# A helical hairpin against a Streptomyces WXG100 protein

The starting design is an 83-residue minibinder whose two helices lie along a largely helical target, a WXG100 family type VII secretion target from Streptomyces. All structures and outcomes here are computed, with no measured affinities behind them.

Target sequence: MADVTLEVQRANAAIDDMVKANTDMVNALTELLSQLGPLKASFSGQTATVYTDFQNQANAAIETMNSQFGMGAQSLKEMVDGQVAGDKRGSGMF

Starting binder: MSEEEREREERRERREELIREQEELADEAEGLIEMFKTILELLEEMHGSEDYEEIREFIRRLRRLLRRFERPLDRLKRAIERL

Folding the sequences together gives this model.
């Protein structure tokens, strides 16, 4: 039966794409906020605080999410491995 | 209950736990998307339409990246549902 394996493959591809998007987001945030540095010096204190809070929240959330994506990929691998182990007695299916 | 039956039940329970972990991951990713959308709306409101080209480009680039995140999240959610 290939349905579980197919869905795990689809899930892993989606996770990979999300990890790539997160990496691009971190890089873009760092570059863009650095380019906004001189402009931010002319902002009001409230506006500058919003940008600082955004950067902190985004970086923390992305870091947490990437760690969780890694654990999610391991869980999906375990799910496939468990399926194979459960079918050992009926080896004629593989 | 035989040893073999107990082992099968334990694997089934572990699989259900792993599926729940994937559902929680998708929920957390959804929350991140909503946080970014909220912050981007705040930035647009604070600066208006004509402030600085650098800010408009910043917002535009982040929105494109957020869309690149949203599409695979939809695929992940659909794959989880079929597990």

Binder helix 1 follows the target from around M79 back to T47, presenting L18, Q22, L25, L32, F36 and L43. Helix 2 returns along the target's N-terminal stretch, laying F58, L65, F69, P72 and L76 against mostly nonpolar residues. At the edge, binder R68, R75 and R82 form salt bridges with target D24, D17 and E7.

Each candidate carries one or more swaps in the binder and is compared with the incumbent, the best design so far.

## L25F

L25F, in helix 1, is predicted to bind much worse. The phenylalanine meets target Q68 and F69 just as the leucine does, but the binder shifts and its A29 loses target M65. The ring probably takes more room than this spot offers.

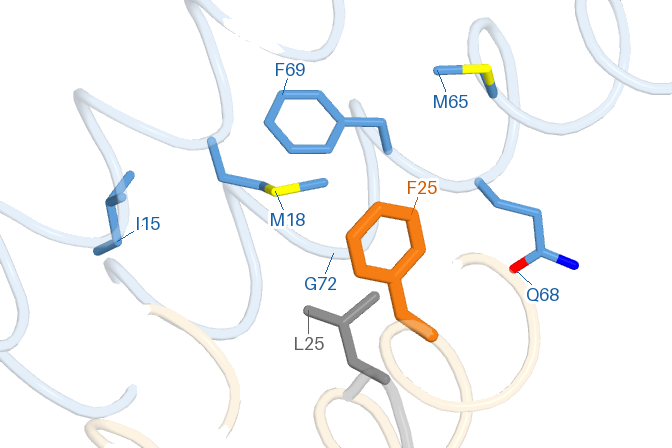
L25F near target M65, Q68 and F69, with the old side chain gray, the new one orange and target residues blue. These views use one predicted model apiece and draw its polar contacts as dashes; some don't hold up in repeat predictions, and the text doesn't count them.

## F36I

Predicted affinity is far lower with F36I. The helix 1 phenylalanine spans target M25, F54, A58 and I62, whereas isoleucine reaches only M25. Binder L43 and L62 also lose target F54, suggesting that the ring holds a wider hydrophobic cluster together.

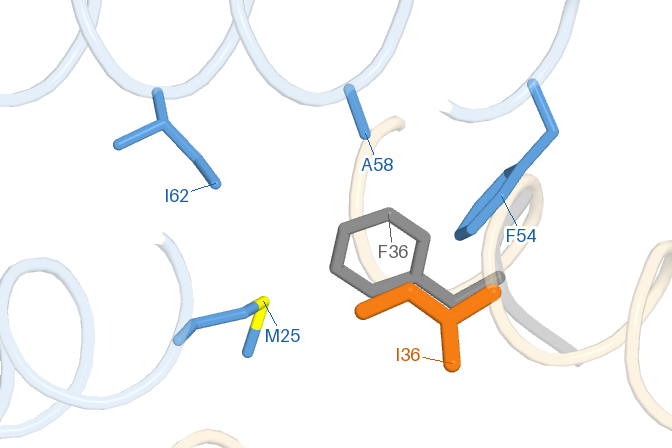
F36I with target M25, F54, A58 and I62.

## R82E

Reversing a charge near the end of helix 2, R82E is expected to hurt badly. The salt bridge to target E7 disappears, and the binder docks differently, its glutamate only grazing target A14. Pairing with E7 seems to outweigh arginine's unfavorable proximity to target R10.

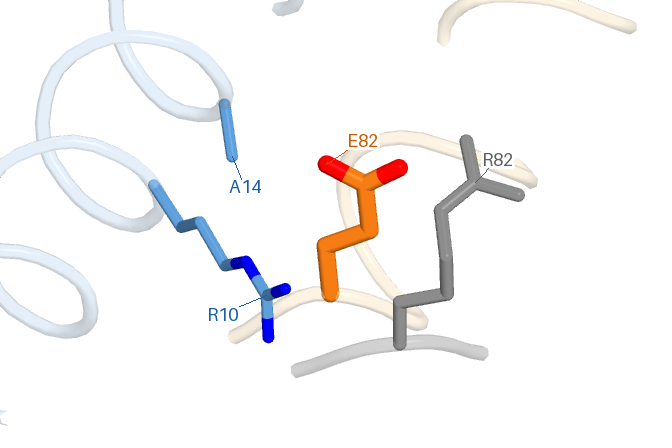
R82E near target R10 and A14, with the old binder laid onto the new pose.

## I19A, E28F, F69M and L83P

Together, I19A, E28F, F69M and L83P leave predicted affinity about the same, so the incumbent stays. Binder positions 19 and 83 let go of the target, and F28 replaces a hydrogen bond to target Q68 with packing. Binder M69 keeps target M18, A21 and N22, trading target F69 for M25. A flexible hydrophobe may be adequate there, though gains and losses could be cancelling.

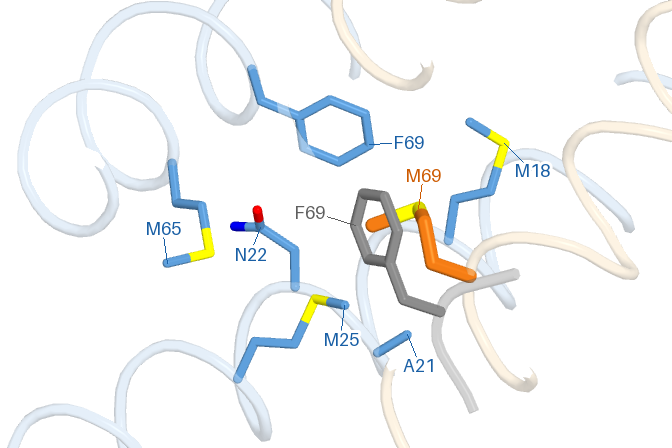
F69M among target M18, A21, N22, M25 and F69.

## A79W

A79W, late in helix 2, is predicted to bind far worse. Tryptophan keeps alanine's contact with target A11 and adds V80, but the binder moves and its R14 loses a salt bridge to target E78. The bulky indole plausibly disturbs a close fit.

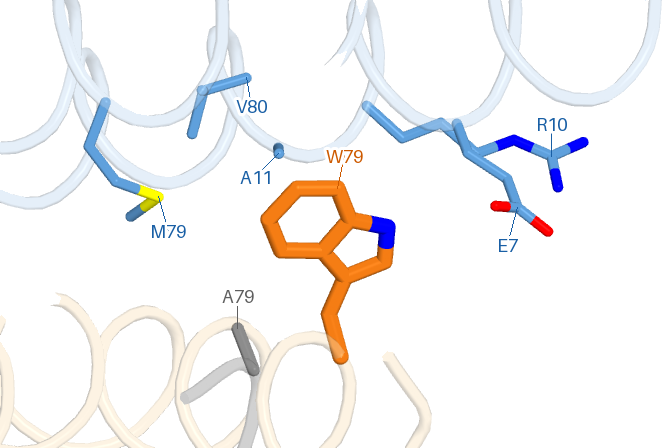
A79W beside target A11, M79 and V80.

## L18E

With L18E, predicted affinity is much lower, and the complex cannot be modelled reliably. The helix 1 leucine rests against target S75, E78 and M79. Glutamate would remove nonpolar surface and bring a negative charge close to E78, either of which could be responsible.

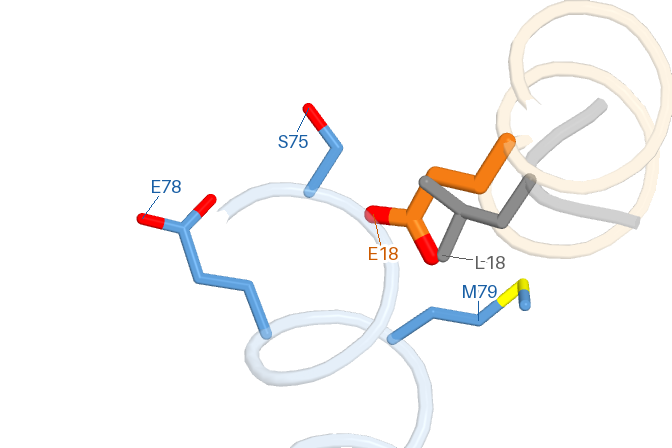
L18E with target S75, E78 and M79.

## Q22I

Q22I, in helix 1, is predicted to bind better and becomes the incumbent. Glutamine hydrogen-bonds to the backbone of target G72 and touches L76, while isoleucine keeps only L76. The binder resettles, giving up the salt bridge from its R14 to target E78, and its L25 gains target I15, A73 and L76. My reading is that a nonpolar residue lets this part of the helix seat more snugly.

Other contacts change too: binder L32 now faces target T64, M65 and F69, and binder R61 pairs with target E31.

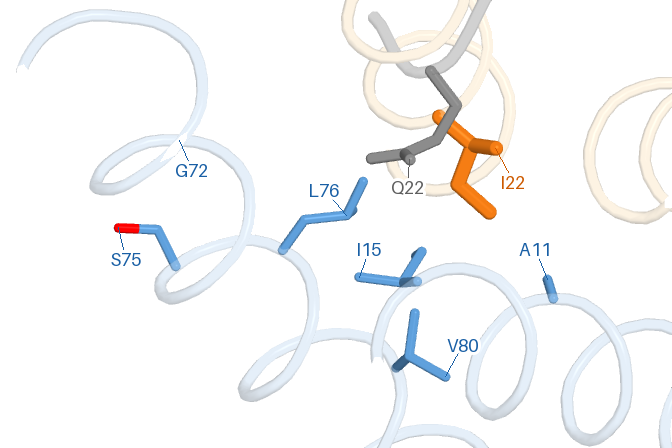
Q22I near target I15, G72 and L76.

## L18M, L32I, I55L and P72S

Although mostly conservative, L18M, L32I, I55L and P72S are expected to hurt greatly. In helix 1, M18 trades target V80 and Q83 for S75 and L76, while I32 slides from the target M65 patch to A58 and A61. In helix 2, L55 keeps target L36, but S72 loses target A14. The binder's I22–target L76 contact also goes. The helix seems to slip, though no single swap can be blamed.

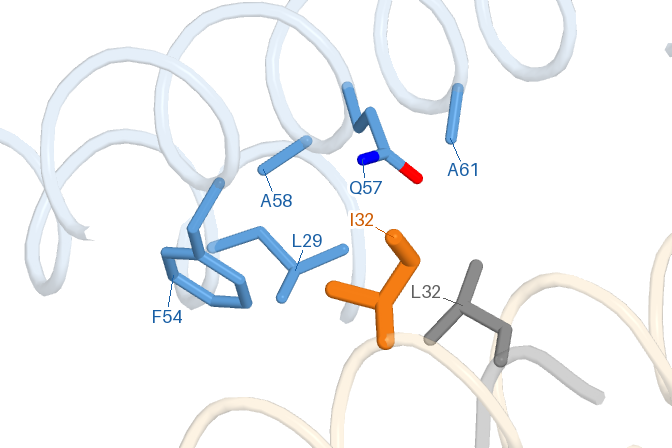
L32I near target A58 and A61, with the old binder laid onto the new pose.

## E7V, T38L, R61Y and P72Y

The candidate with E7V, T38L, R61Y and P72Y is predicted to bind much worse. Binder position 7 stays clear of the target, and position 38 keeps target Q57. On helix 2, Y61 cannot maintain the salt bridge to target E31, and Y72 exchanges target A14 for A21. The missing charge pair and the added bulk are both plausible causes.

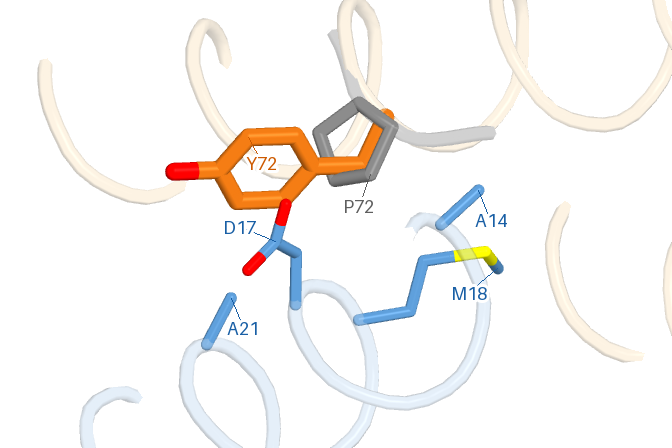
P72Y with target A14, D17, M18 and A21.

## L43Y

L43Y lowers predicted affinity sharply and leaves no dependable binding arrangement. The leucine, late in helix 1, sits against target L32 and F54. Tyrosine probably crowds this nonpolar site or buries its hydroxyl without a partner.

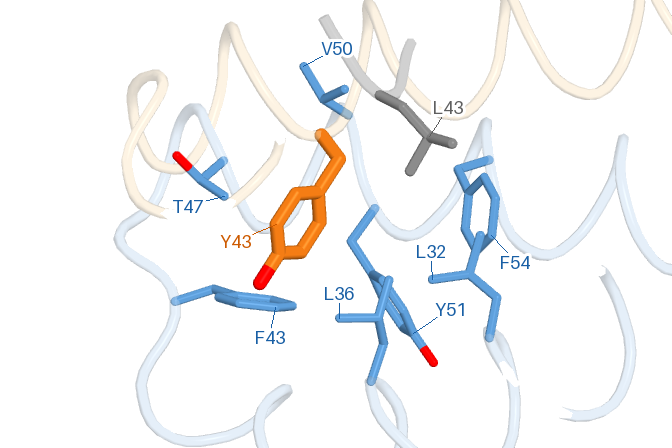
L43Y near target L32 and F54, with the variant laid onto the earlier design's pose.

## L32A, F36I, I39V and L73M

Combining L32A, F36I, I39V and L73M is expected to hurt severely. Binder A32 only brushes target M65, V39 loses target L29 and A58, and M73 scarcely reaches target M18. Binder I36 retains target M25 and L29, although that swap alone fared badly on the starting design. Shrinking three neighboring helix 1 side chains likely leaves the interface underfilled.

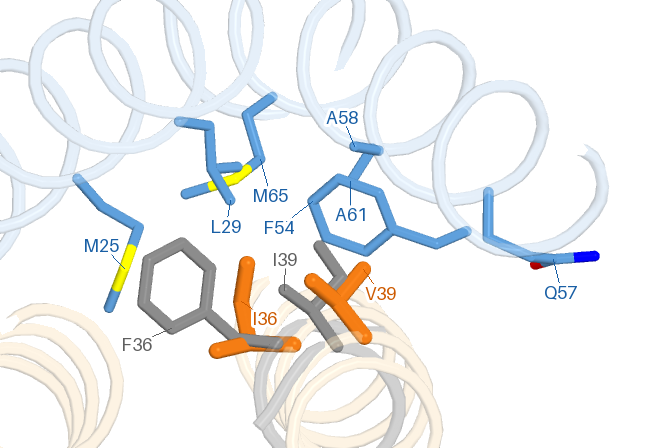
I39V and F36I with target M25, L29, F54, Q57 and A58.

## E7G, L32M, Y52N and R61K

Predicted affinity is far lower for E7G, L32M, Y52N and R61K, and the binder sits in another orientation. Its M32 moves to target A61, and loop residue N52 loses tyrosine's contact with target F43. Binder K61 stays positive, yet leaves target E31 for L32, Q35 and L36. Glycine at position 7 touches nothing but might loosen helix 1. With so much movement, cause and consequence are hard to separate.

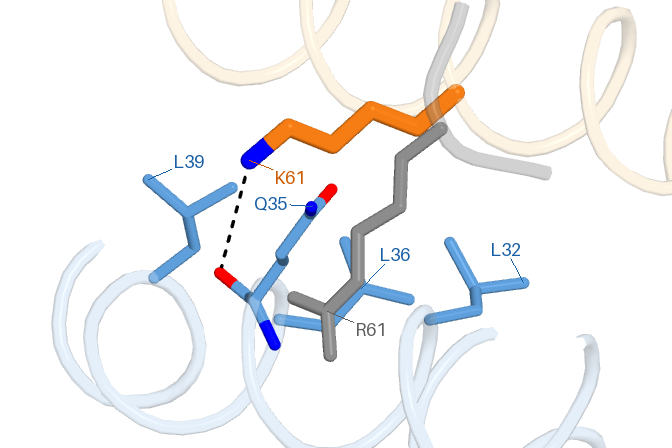
R61K near target L32, Q35 and L36, with the old binder laid onto the new pose.

## R15Y, Y52L, R61F and L73N

R15Y, Y52L, R61F and L73N together are predicted to bind far worse, again with altered docking. Binder Y15 moves from target V4 to L76 and M79, while N73 leaves target M18 for M25. Binder L52 loses target F43, and F61 touches target Q35 with no salt bridge. Every replacement of R61 loses the E31 pairing, but each comes with other swaps, so its importance remains an inference.

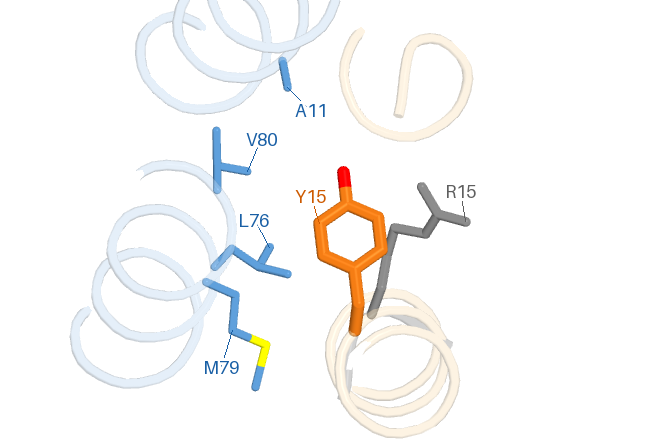
R15Y near target L76 and M79, with the old binder laid onto the new pose.

## E17D, F58H, L65Q and F69L

A large drop in predicted affinity follows E17D, F58H, L65Q and F69L, with no trustworthy placement of the binder. Its E17 is marginal, but the other three form much of helix 2's face: F58 against target E31, L32 and Q35, L65 against D24 and M25, and F69 against M18, A21, M25 and F69. Making two more polar and shrinking the third probably erodes that hydrophobic stripe.

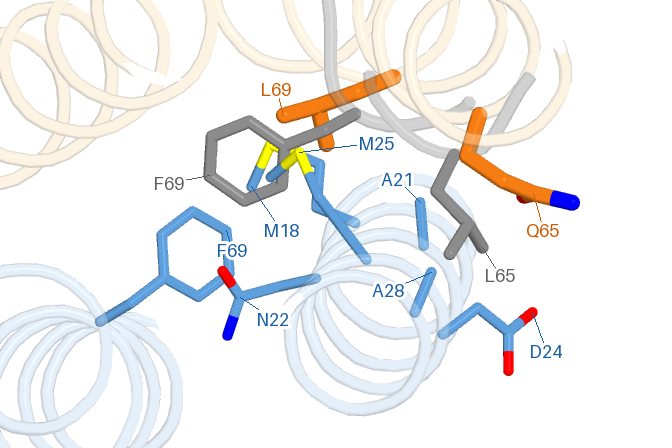
F69L and L65Q with target M18, A21, D24, M25 and F69.

## P72G

On its own, P72G is expected to hurt considerably. The helix 2 proline nestles against target A14, D17 and M18, whereas glycine makes only faint contact with A14 and M18. Taken with the serine and tyrosine candidates, this suggests a preference for a compact nonpolar ring, whose backbone constraint may also matter.

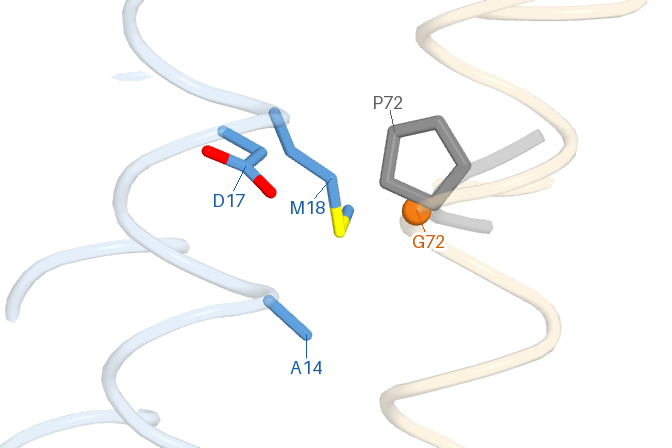
P72G beside target A14, D17 and M18.

## E17Q, E45I, F58D and R68Y

The set E17Q, E45I, F58D and R68Y is predicted to bind much worse. Binder Q17 and I45 fall out of contact. Binder D58 hydrogen-bonds to target Q35 but gives up the ring's packing, and Y68 forfeits the salt bridge to target D24. As the binder shifts, its L25 loses target I15 and A73. The new hydrogen bond seems poor compensation.

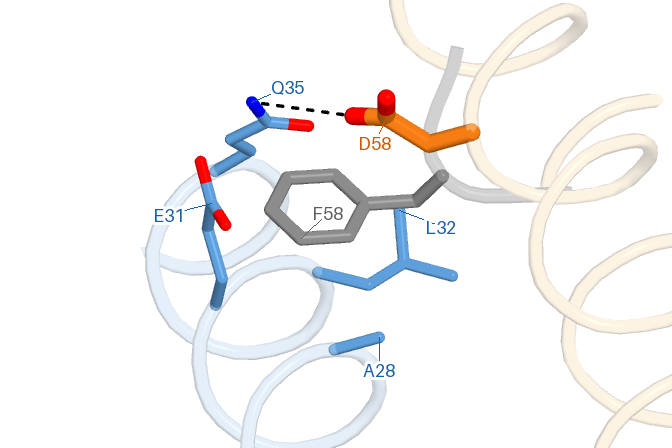
F58D with target E31, L32 and Q35.

## E21A, E28I, L32V and E34R

Predicted affinity is higher with E21A, E28I, L32V and E34R, all in helix 1, and this candidate becomes the incumbent. Binder I28 lies against target Q68 and F69, which glutamate only skims. Binder A21 keeps target M79, V32 keeps only target M65, and R34 has no lasting contact. Nearby, binder L25 gains target G72 and binder A29 gains target F69.

Closer nonpolar packing is a reasonable explanation, and removing three glutamates may suit a net acidic target. None of these swaps is isolated, so the credit is shared.

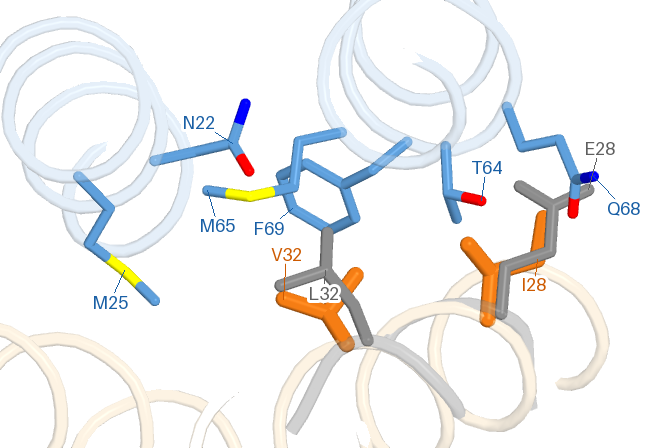
L32V and E28I near target T64, M65, Q68 and F69.

## What this target wants

The best design carries Q22I plus E21A, E28I, L32V and E34R. It is predicted to bind better than the start, with a confidently modelled interface.

Final binder: MSEEEREREERRERREELIRAIEELADIAEGVIRMFKTILELLEEMHGSEDYEEIREFIRRLRRLLRRFERPLDRLKRAIERL

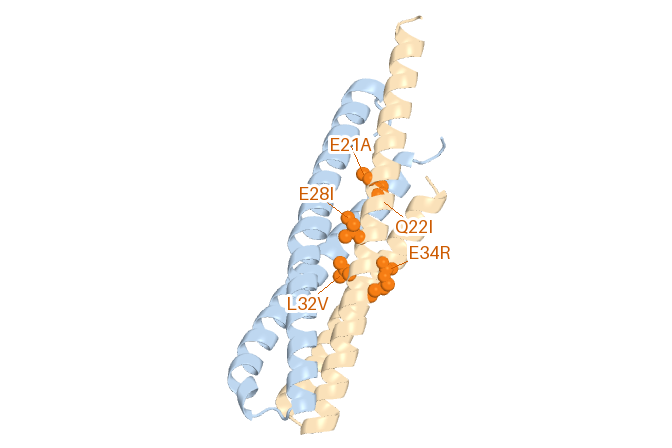
The final complex, with the target pale blue, the binder pale orange and side chains that differ from the start as orange spheres.

On binder helix 1, the predictions favor a continuous nonpolar face with carefully sized side chains: L18 against target M79, I22 against target L76, L25 among target I15, F69 and L76, F36 against target M25 and L29, and L43 against target L32 and F54. Aliphatic residues at 28, 32 and 39 complete that face, on evidence from combined swaps only.

On helix 2, they favor proline at 72 and a small residue at 79, and more tentatively large hydrophobes at 58, 65 and 69. Arginines along the edge match the target's acids. The case is clearest for binder R82 with target E7, and suggestive for R61 with E31 and R68 with D24.

The predictions argue against bulky aromatics at binder positions 25, 43 and 79, acids at 18 and 82, and trimming F36 or P72. An added contact or hydrogen bond is expected to be worth little if it unsettles the packing along the rest of the helix.